# Designing a minibinder against the antitoxin HipB

The surface our binder covered lay near the N-terminus of its target, the antitoxin HipB from Verrucomicrobiota. It consisted of a helical face, with hydrophobic side chains beside positively charged ones, and the adjoining loop. No binding was measured, and every structure and outcome here came from computational prediction.

The target sequence was: MTYSVDTTVQLRAVLKALRKTRGMSQSELGRLMGVNQKRIAAIEANPGVTSWSQMVRMISALGGRVAVDDASNASGGKVSSSRSKASKAAGASKKQANW

The 83-residue starting binder was: SNYFDYEDLENYIIQGGMSERDAAEIVLRLASSPYSPYDLRIMAKVIHKAAKEIAGAKSESERERLIDKAISDAERAVALANQ

In silico complex, binder last:
């Protein structure tokens, strides 16, 4: 499943939801990343001021991968309005984009 | 208009009777599309009405079906409002 993140508001929501759906506390995520709970709380509160390298580390610790989708060339990409959007909720978060 | 984000939606549907984990799953599925604050407010109201049904699901497949239905209903409500 691929999550489109066009805004910082979406990014914050996706990061917190990924952690919560995995049943993971901020402390547990911190242990995977080698940082304390307060650092995780700070990142989740304002990911827009967090370094990109740390954001990638957090996404990786959550079992995700970052991909860049060129929307101007995304004729074959998913379109949530008219495509089968419901299947995205199946939890299949695999994405074949190379990072 | 008044600001309303995914955390506000999450809190609102939990108040309707949904577990924190189910609410987070719904947020994750909604966050895959760039909904406006206006859209999210509409969706929150629709999903709030389904929260007790989802919480009362007797199986994982029933839970998934009820969540899918609640999201579909919310998307339909947004489409109607934005005509």

At the outset, binder helix 2 placed A24, V27 and L28 against the target helix. Binder Y6 lay across target V9, Q10 and A13, while binder D5 and E7 paired with target R12, and binder E10 with target K20. Each variant was compared with the best design up to that point, which we called the parent sequence.

## 1. L28->M

We began with L28->M in helix 2, and predicted binding was weaker. The leucine had nestled among target Y3, V14, A17 and L18, whereas the methionine variant could not be placed reliably. Both side chains were hydrophobic, so the loss may have reflected methionine's different shape and greater flexibility.

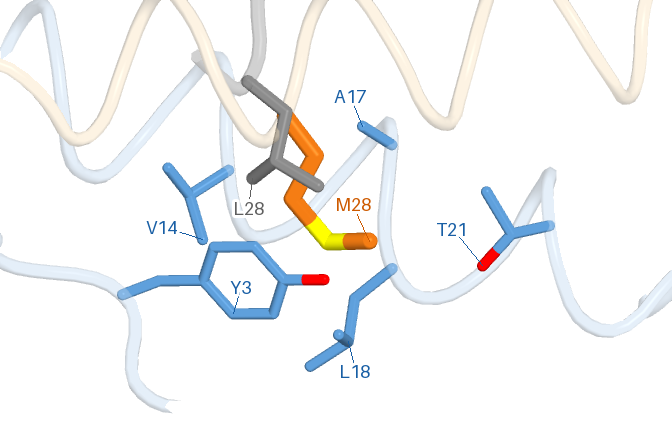
L28->M is shown with the old side chain in gray, the new one in orange, and target Y3, V14, A17, L18 and T21 in blue. Only one of the repeated predictions is pictured each time, with dashes for its possible hydrogen bonds; the text counts only contacts that most of the models share.

## 2. Y3->P, L28->S and S33->K

The combination of Y3->P, L28->S and S33->K ranked worse, and its position on the target became uncertain. In the binder's loops, Y3 had made no lasting contact and S33 had formed a backbone hydrogen bond to target Q10. Trading the well-packed L28 for a small polar serine was a plausible cause, though the three effects could not be separated.

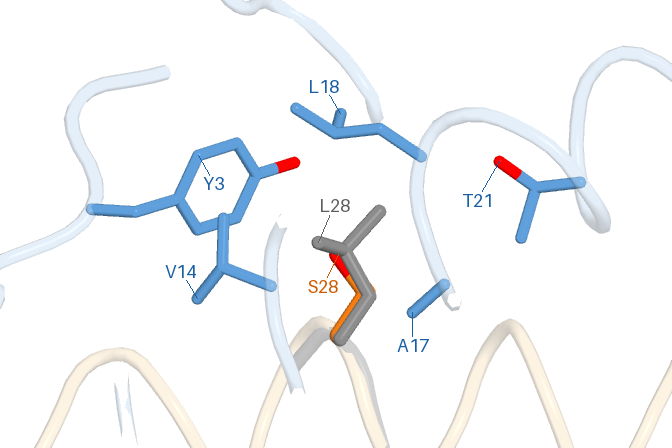
L28->S is overlaid on the parent's pose, near target Y3, V14, A17, L18 and T21.

## 3. R29->D

Reversing a charge in helix 2 with R29->D was predicted to be harmless. The arginine had lacked a steady partner. In a shifted pose, the aspartate hydrogen-bonded to target S81 and rested against target R83. These contacts, outside the main target helix, brought no evident advantage, and the replacement was not kept.

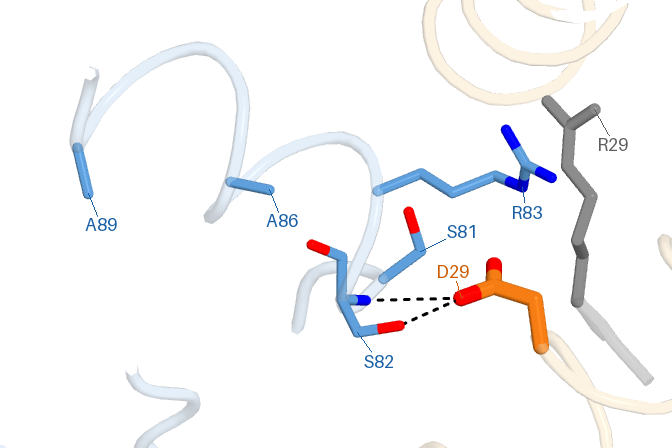
R29->D appears with target S81, S82, R83, A86 and A89.

## 4. A24->Q

With A24->Q, also in helix 2, predicted binding was weaker. The alanine had sat against target K20, and the glutamine left no dependable arrangement to inspect. Perhaps a longer, polar side chain fitted poorly where the two helices approached each other.

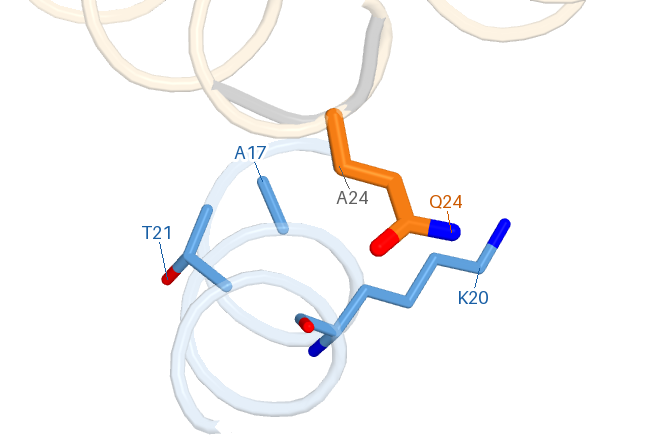
A24->Q is superimposed on the parent's pose beside target A17, K20 and T21.

## 5. S19->D, L28->S and S33->K

Together, S19->D, L28->S and S33->K were predicted to be harmful, and the docking was again unresolved. Binder S19 lay in a loop without a stable target contact. Variant 2 had shared the other two replacements, which suggested that lost leucine packing, a disturbed loop beside target Q10, or both lay behind the two results.

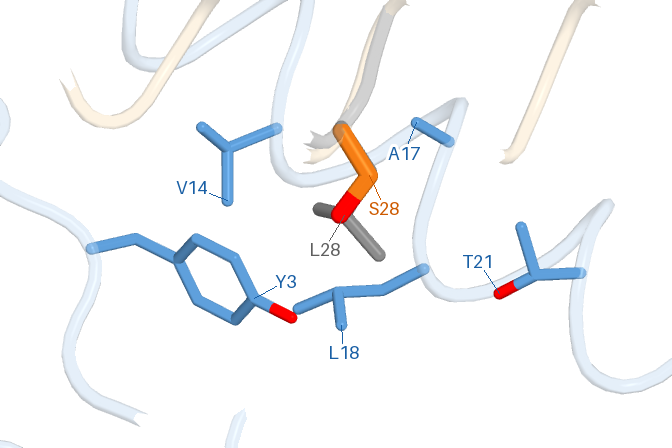
L28->S from this variant is laid onto the parent's pose, with target Y3, V14, A17, L18 and T21.

## 6. E75->D

The replacement E75->D in helix 4 left the ranking about the same. It shortened the side chain while preserving its charge. Although the pose moved, neither residue engaged the target consistently, which fitted the neutral result. The parent sequence kept its glutamate.

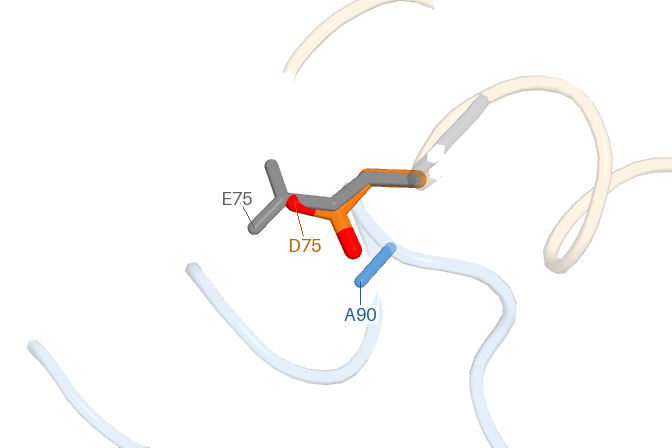
E75->D is drawn with target A90, with the old binder laid onto the new pose.

## 7. Y6->N, E25->Y and L28->I

A variant carrying Y6->N, E25->Y and L28->I ranked worse and gave no trustworthy pose. In helix 1, binder Y6 had covered target V9, Q10 and A13, and asparagine offered much less surface for that job. In helix 2, E25 had only grazed target T21, while isoleucine altered the branching at the closely packed position 28. Any of the three could have contributed.

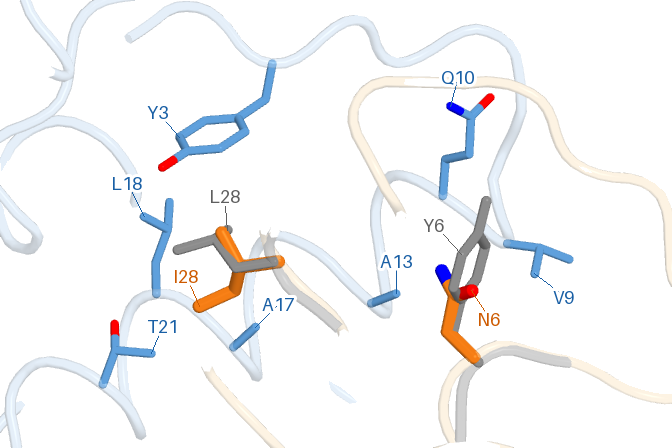
L28->I and Y6->N are overlaid on the parent's pose, among target residues including Y3, V9, Q10, A13 and A17.

## 8. E7->R, R29->Y and A31->E

Predicted binding weakened with E7->R, R29->Y and A31->E, and the binder's placement was unclear. In helix 1, E7 had formed a salt bridge with target R12, which an arginine would be expected to repel. In helix 2, R29 had been free of steady contacts, while A31 had made a backbone hydrogen bond to target Q10. A charged glutamate so near the target may have added to the cost.

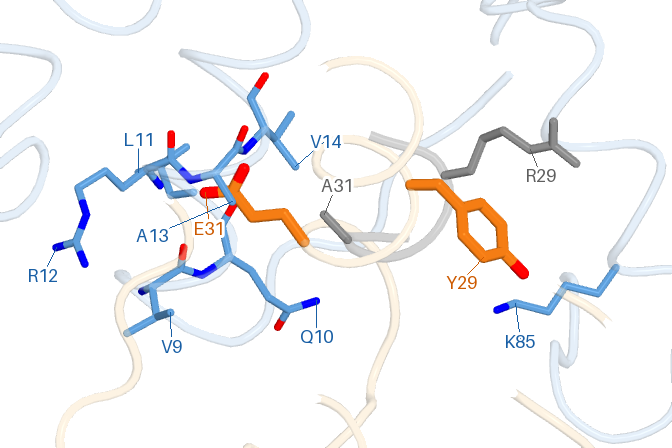
A31->E and R29->Y are set onto the parent's pose, with target V9 through V14 and K85.

## 9. L28->R

On its own, L28->R was predicted to be harmful. The leucine's contacts with target Y3, V14, A17 and L18 gave way to an ill-defined complex. Presumably this hydrophobic patch could not repay the cost of stripping water from a charged side chain.

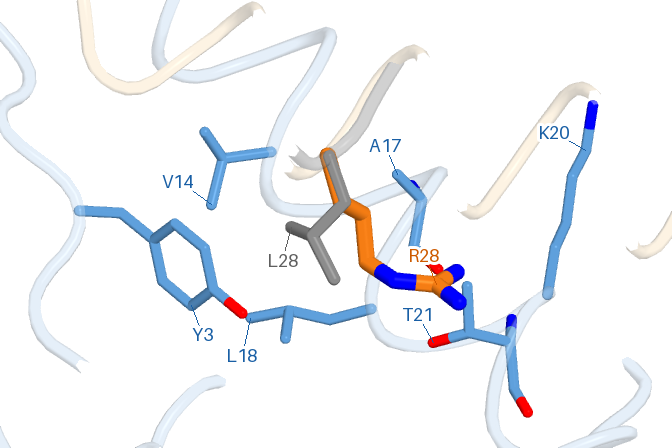
L28->R is superimposed on the parent's pose near target Y3, V14, A17, L18, K20 and T21.

## 10. P34->Y

In the loop after helix 2, P34->Y made little difference to the ranking. The proline had only brushed target D6 and Q10. The tyrosine variant had no reliable pose, so contacts could not explain why it held its place. The starting design remained the parent sequence.

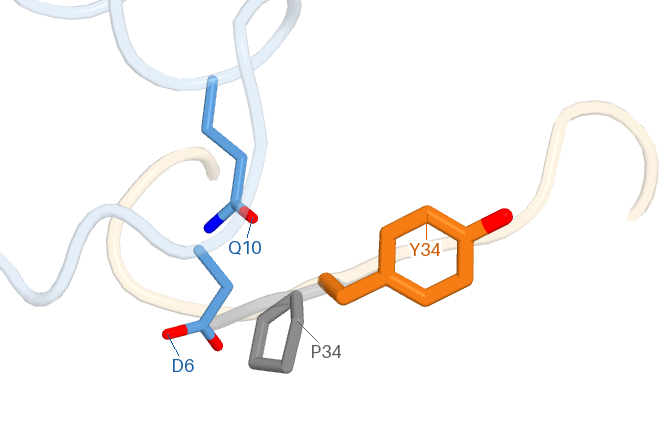
P34->Y is shown beside target D6 and Q10.

## 11. V27->I, S33->T and P34->L

With V27->I, S33->T and P34->L, predicted binding was stronger. In helix 2, valine had touched target A17, and the larger isoleucine reached A13 as well. In the loop, T33 lost the backbone hydrogen bond to target Q10, but L34 settled against target T7 and Q10.

The pose also shifted, bringing binder R21 against target T21 and letting binder S32 hydrogen-bond to the backbone of target S4. Broader packing may have outweighed the lost bond, though no single replacement could be credited. All three entered the parent sequence.

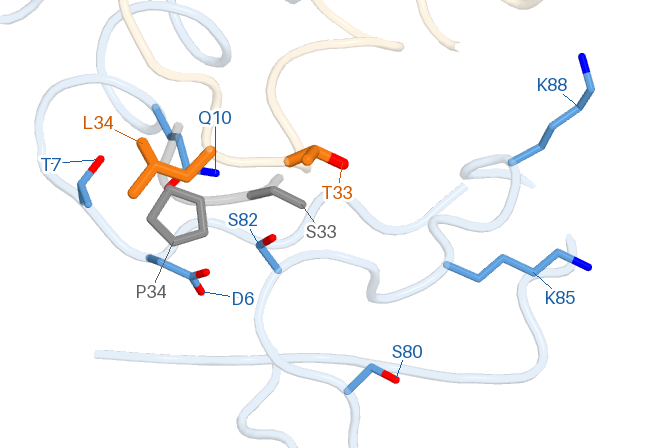
P34->L and S33->T appear with target residues including D6, T7 and Q10.

## 12. E7->K, R21->K and L28->I

Against this new parent sequence, E7->K, R21->K and L28->I ranked far worse, with no convincing pose. Binder E7 had by now paired with target K16, so lysine could have turned attraction into repulsion. In helix 2, R21 had hydrogen-bonded to the backbone of target T21, and L28 had touched target Y3, V14, A17, L18 and T21. Even the two conservative replacements therefore put contacts at risk.

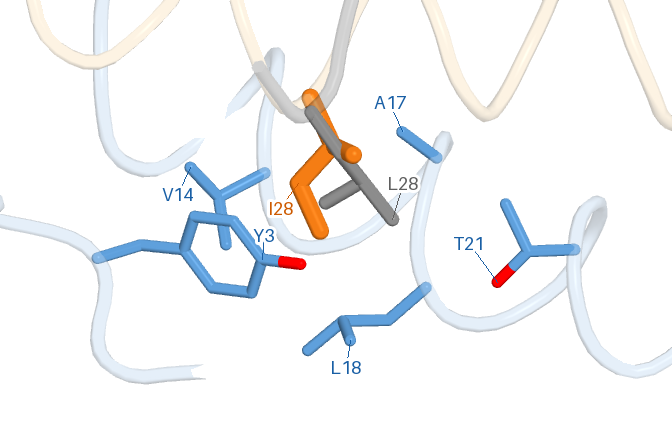
L28->I is shown among target Y3, V14, A17, L18 and T21.

## 13. A24->D, L28->R and S32->N

Predicted binding was much weaker after A24->D, L28->R and S32->N, and the complex was poorly defined. Binder A24 had lain against target A17 and K20, so this variant put two charges on the nonpolar face of helix 2. In the loop, asparagine may have disturbed the hydrogen bond to target S4. L28->R had already ranked worse alone, but its share here was unknown.

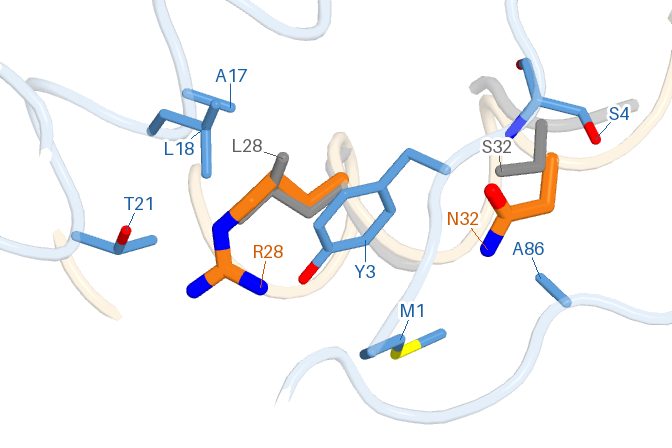
S32->N and L28->R are overlaid on the parent's pose, with target residues including Y3, S4, A17 and L18.

## 14. E7->D

Shortening a helix 1 side chain with E7->D was predicted to be helpful. The glutamate had formed a salt bridge with target K16 alone, whereas the aspartate, in an adjusted pose, paired with both R12 and K16. The shorter acid seemed to hold its charge where both could share it, and D7 was carried forward.

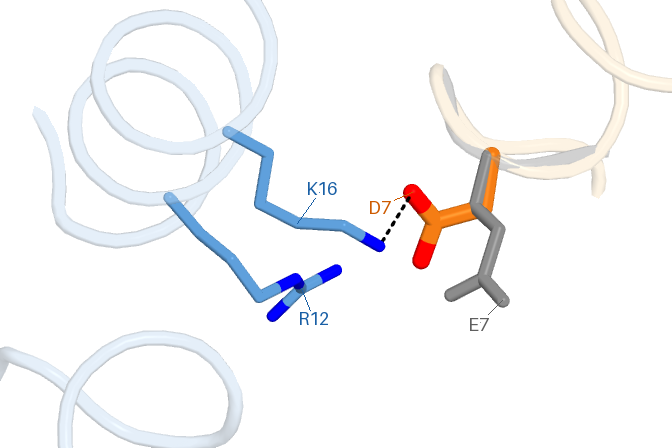
E7->D is drawn with target R12 and K16.

## 15. A31->V

The helix 2 variant A31->V ranked far better. As the pose shifted, valine retained the backbone hydrogen bond to target Q10 and added packing against target Y3, Q10 and V14. Its two extra methyl groups probably filled space beside binder L28, extending the hydrophobic interface in a way that the glutamate of variant 8 was ill suited to do. V31 joined the parent sequence.

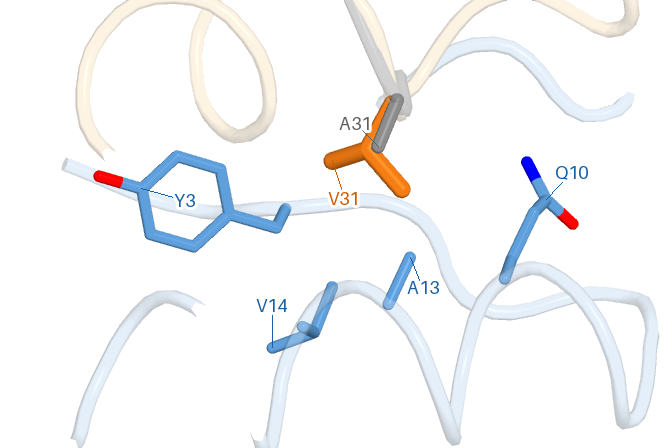
A31->V appears with target Y3, Q10, A13 and V14, with the old binder laid onto the new pose.

## 16. E10->K

Reversing a helix 1 charge with E10->K made predicted binding far weaker. The glutamate had formed a salt bridge with target K20, while the lysine sat close to the positive charges of target K16 and K20. Exchanging attraction for repulsion likely explained the drop, and E10 stayed.

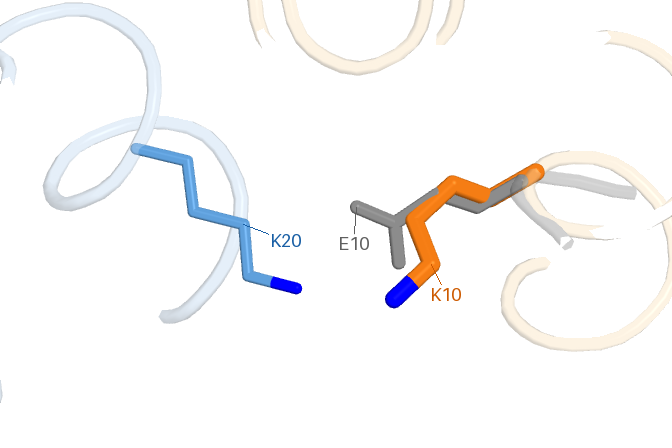
E10->K is shown beside target K20.

## What this target wanted from a binder

The best design was variant 15, which carried E7->D, V27->I, A31->V, S33->T and P34->L. It ranked far better than the start, and its interface was predicted with confidence.

Its sequence was: SNYFDYDDLENYIIQGGMSERDAAEIILRLVSTLYSPYDLRIMAKVIHKAAKEIAGAKSESERERLIDKAISDAERAVALANQ

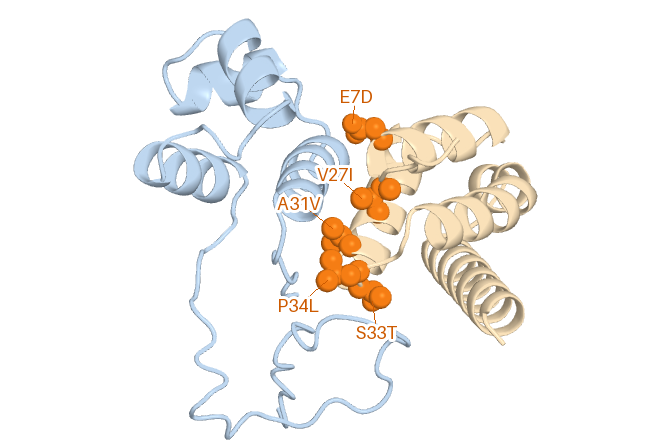
The final complex shows the target in pale blue, the binder in pale orange, and the side chains that differ from the start as orange spheres.

The predictions favored a closely fitted hydrophobic face on binder helix 2, with L28 against target Y3, V14, A17 and L18, and V31 alongside. Every variant that replaced L28 ranked worse, even with methionine alone. Position 24 did best as a small alanine, while I27, T33 and L34 were supported only as a group.

Beside that face, the predictions favored acids opposite the target's basic residues: binder D7 for target R12 and K16, and binder E10 for target K20. Binder E20 also paired with that lysine, and binder Y6, R21 and S32 completed the interface, although none of these four was tested alone.

The choices to avoid, as modelled, were positive charge at binder position 10 and probably 7, larger polar side chains at 24, and charge or altered shape at 28. The best-ranked binder offered this target snug nonpolar packing with well-placed negative charges along its edge.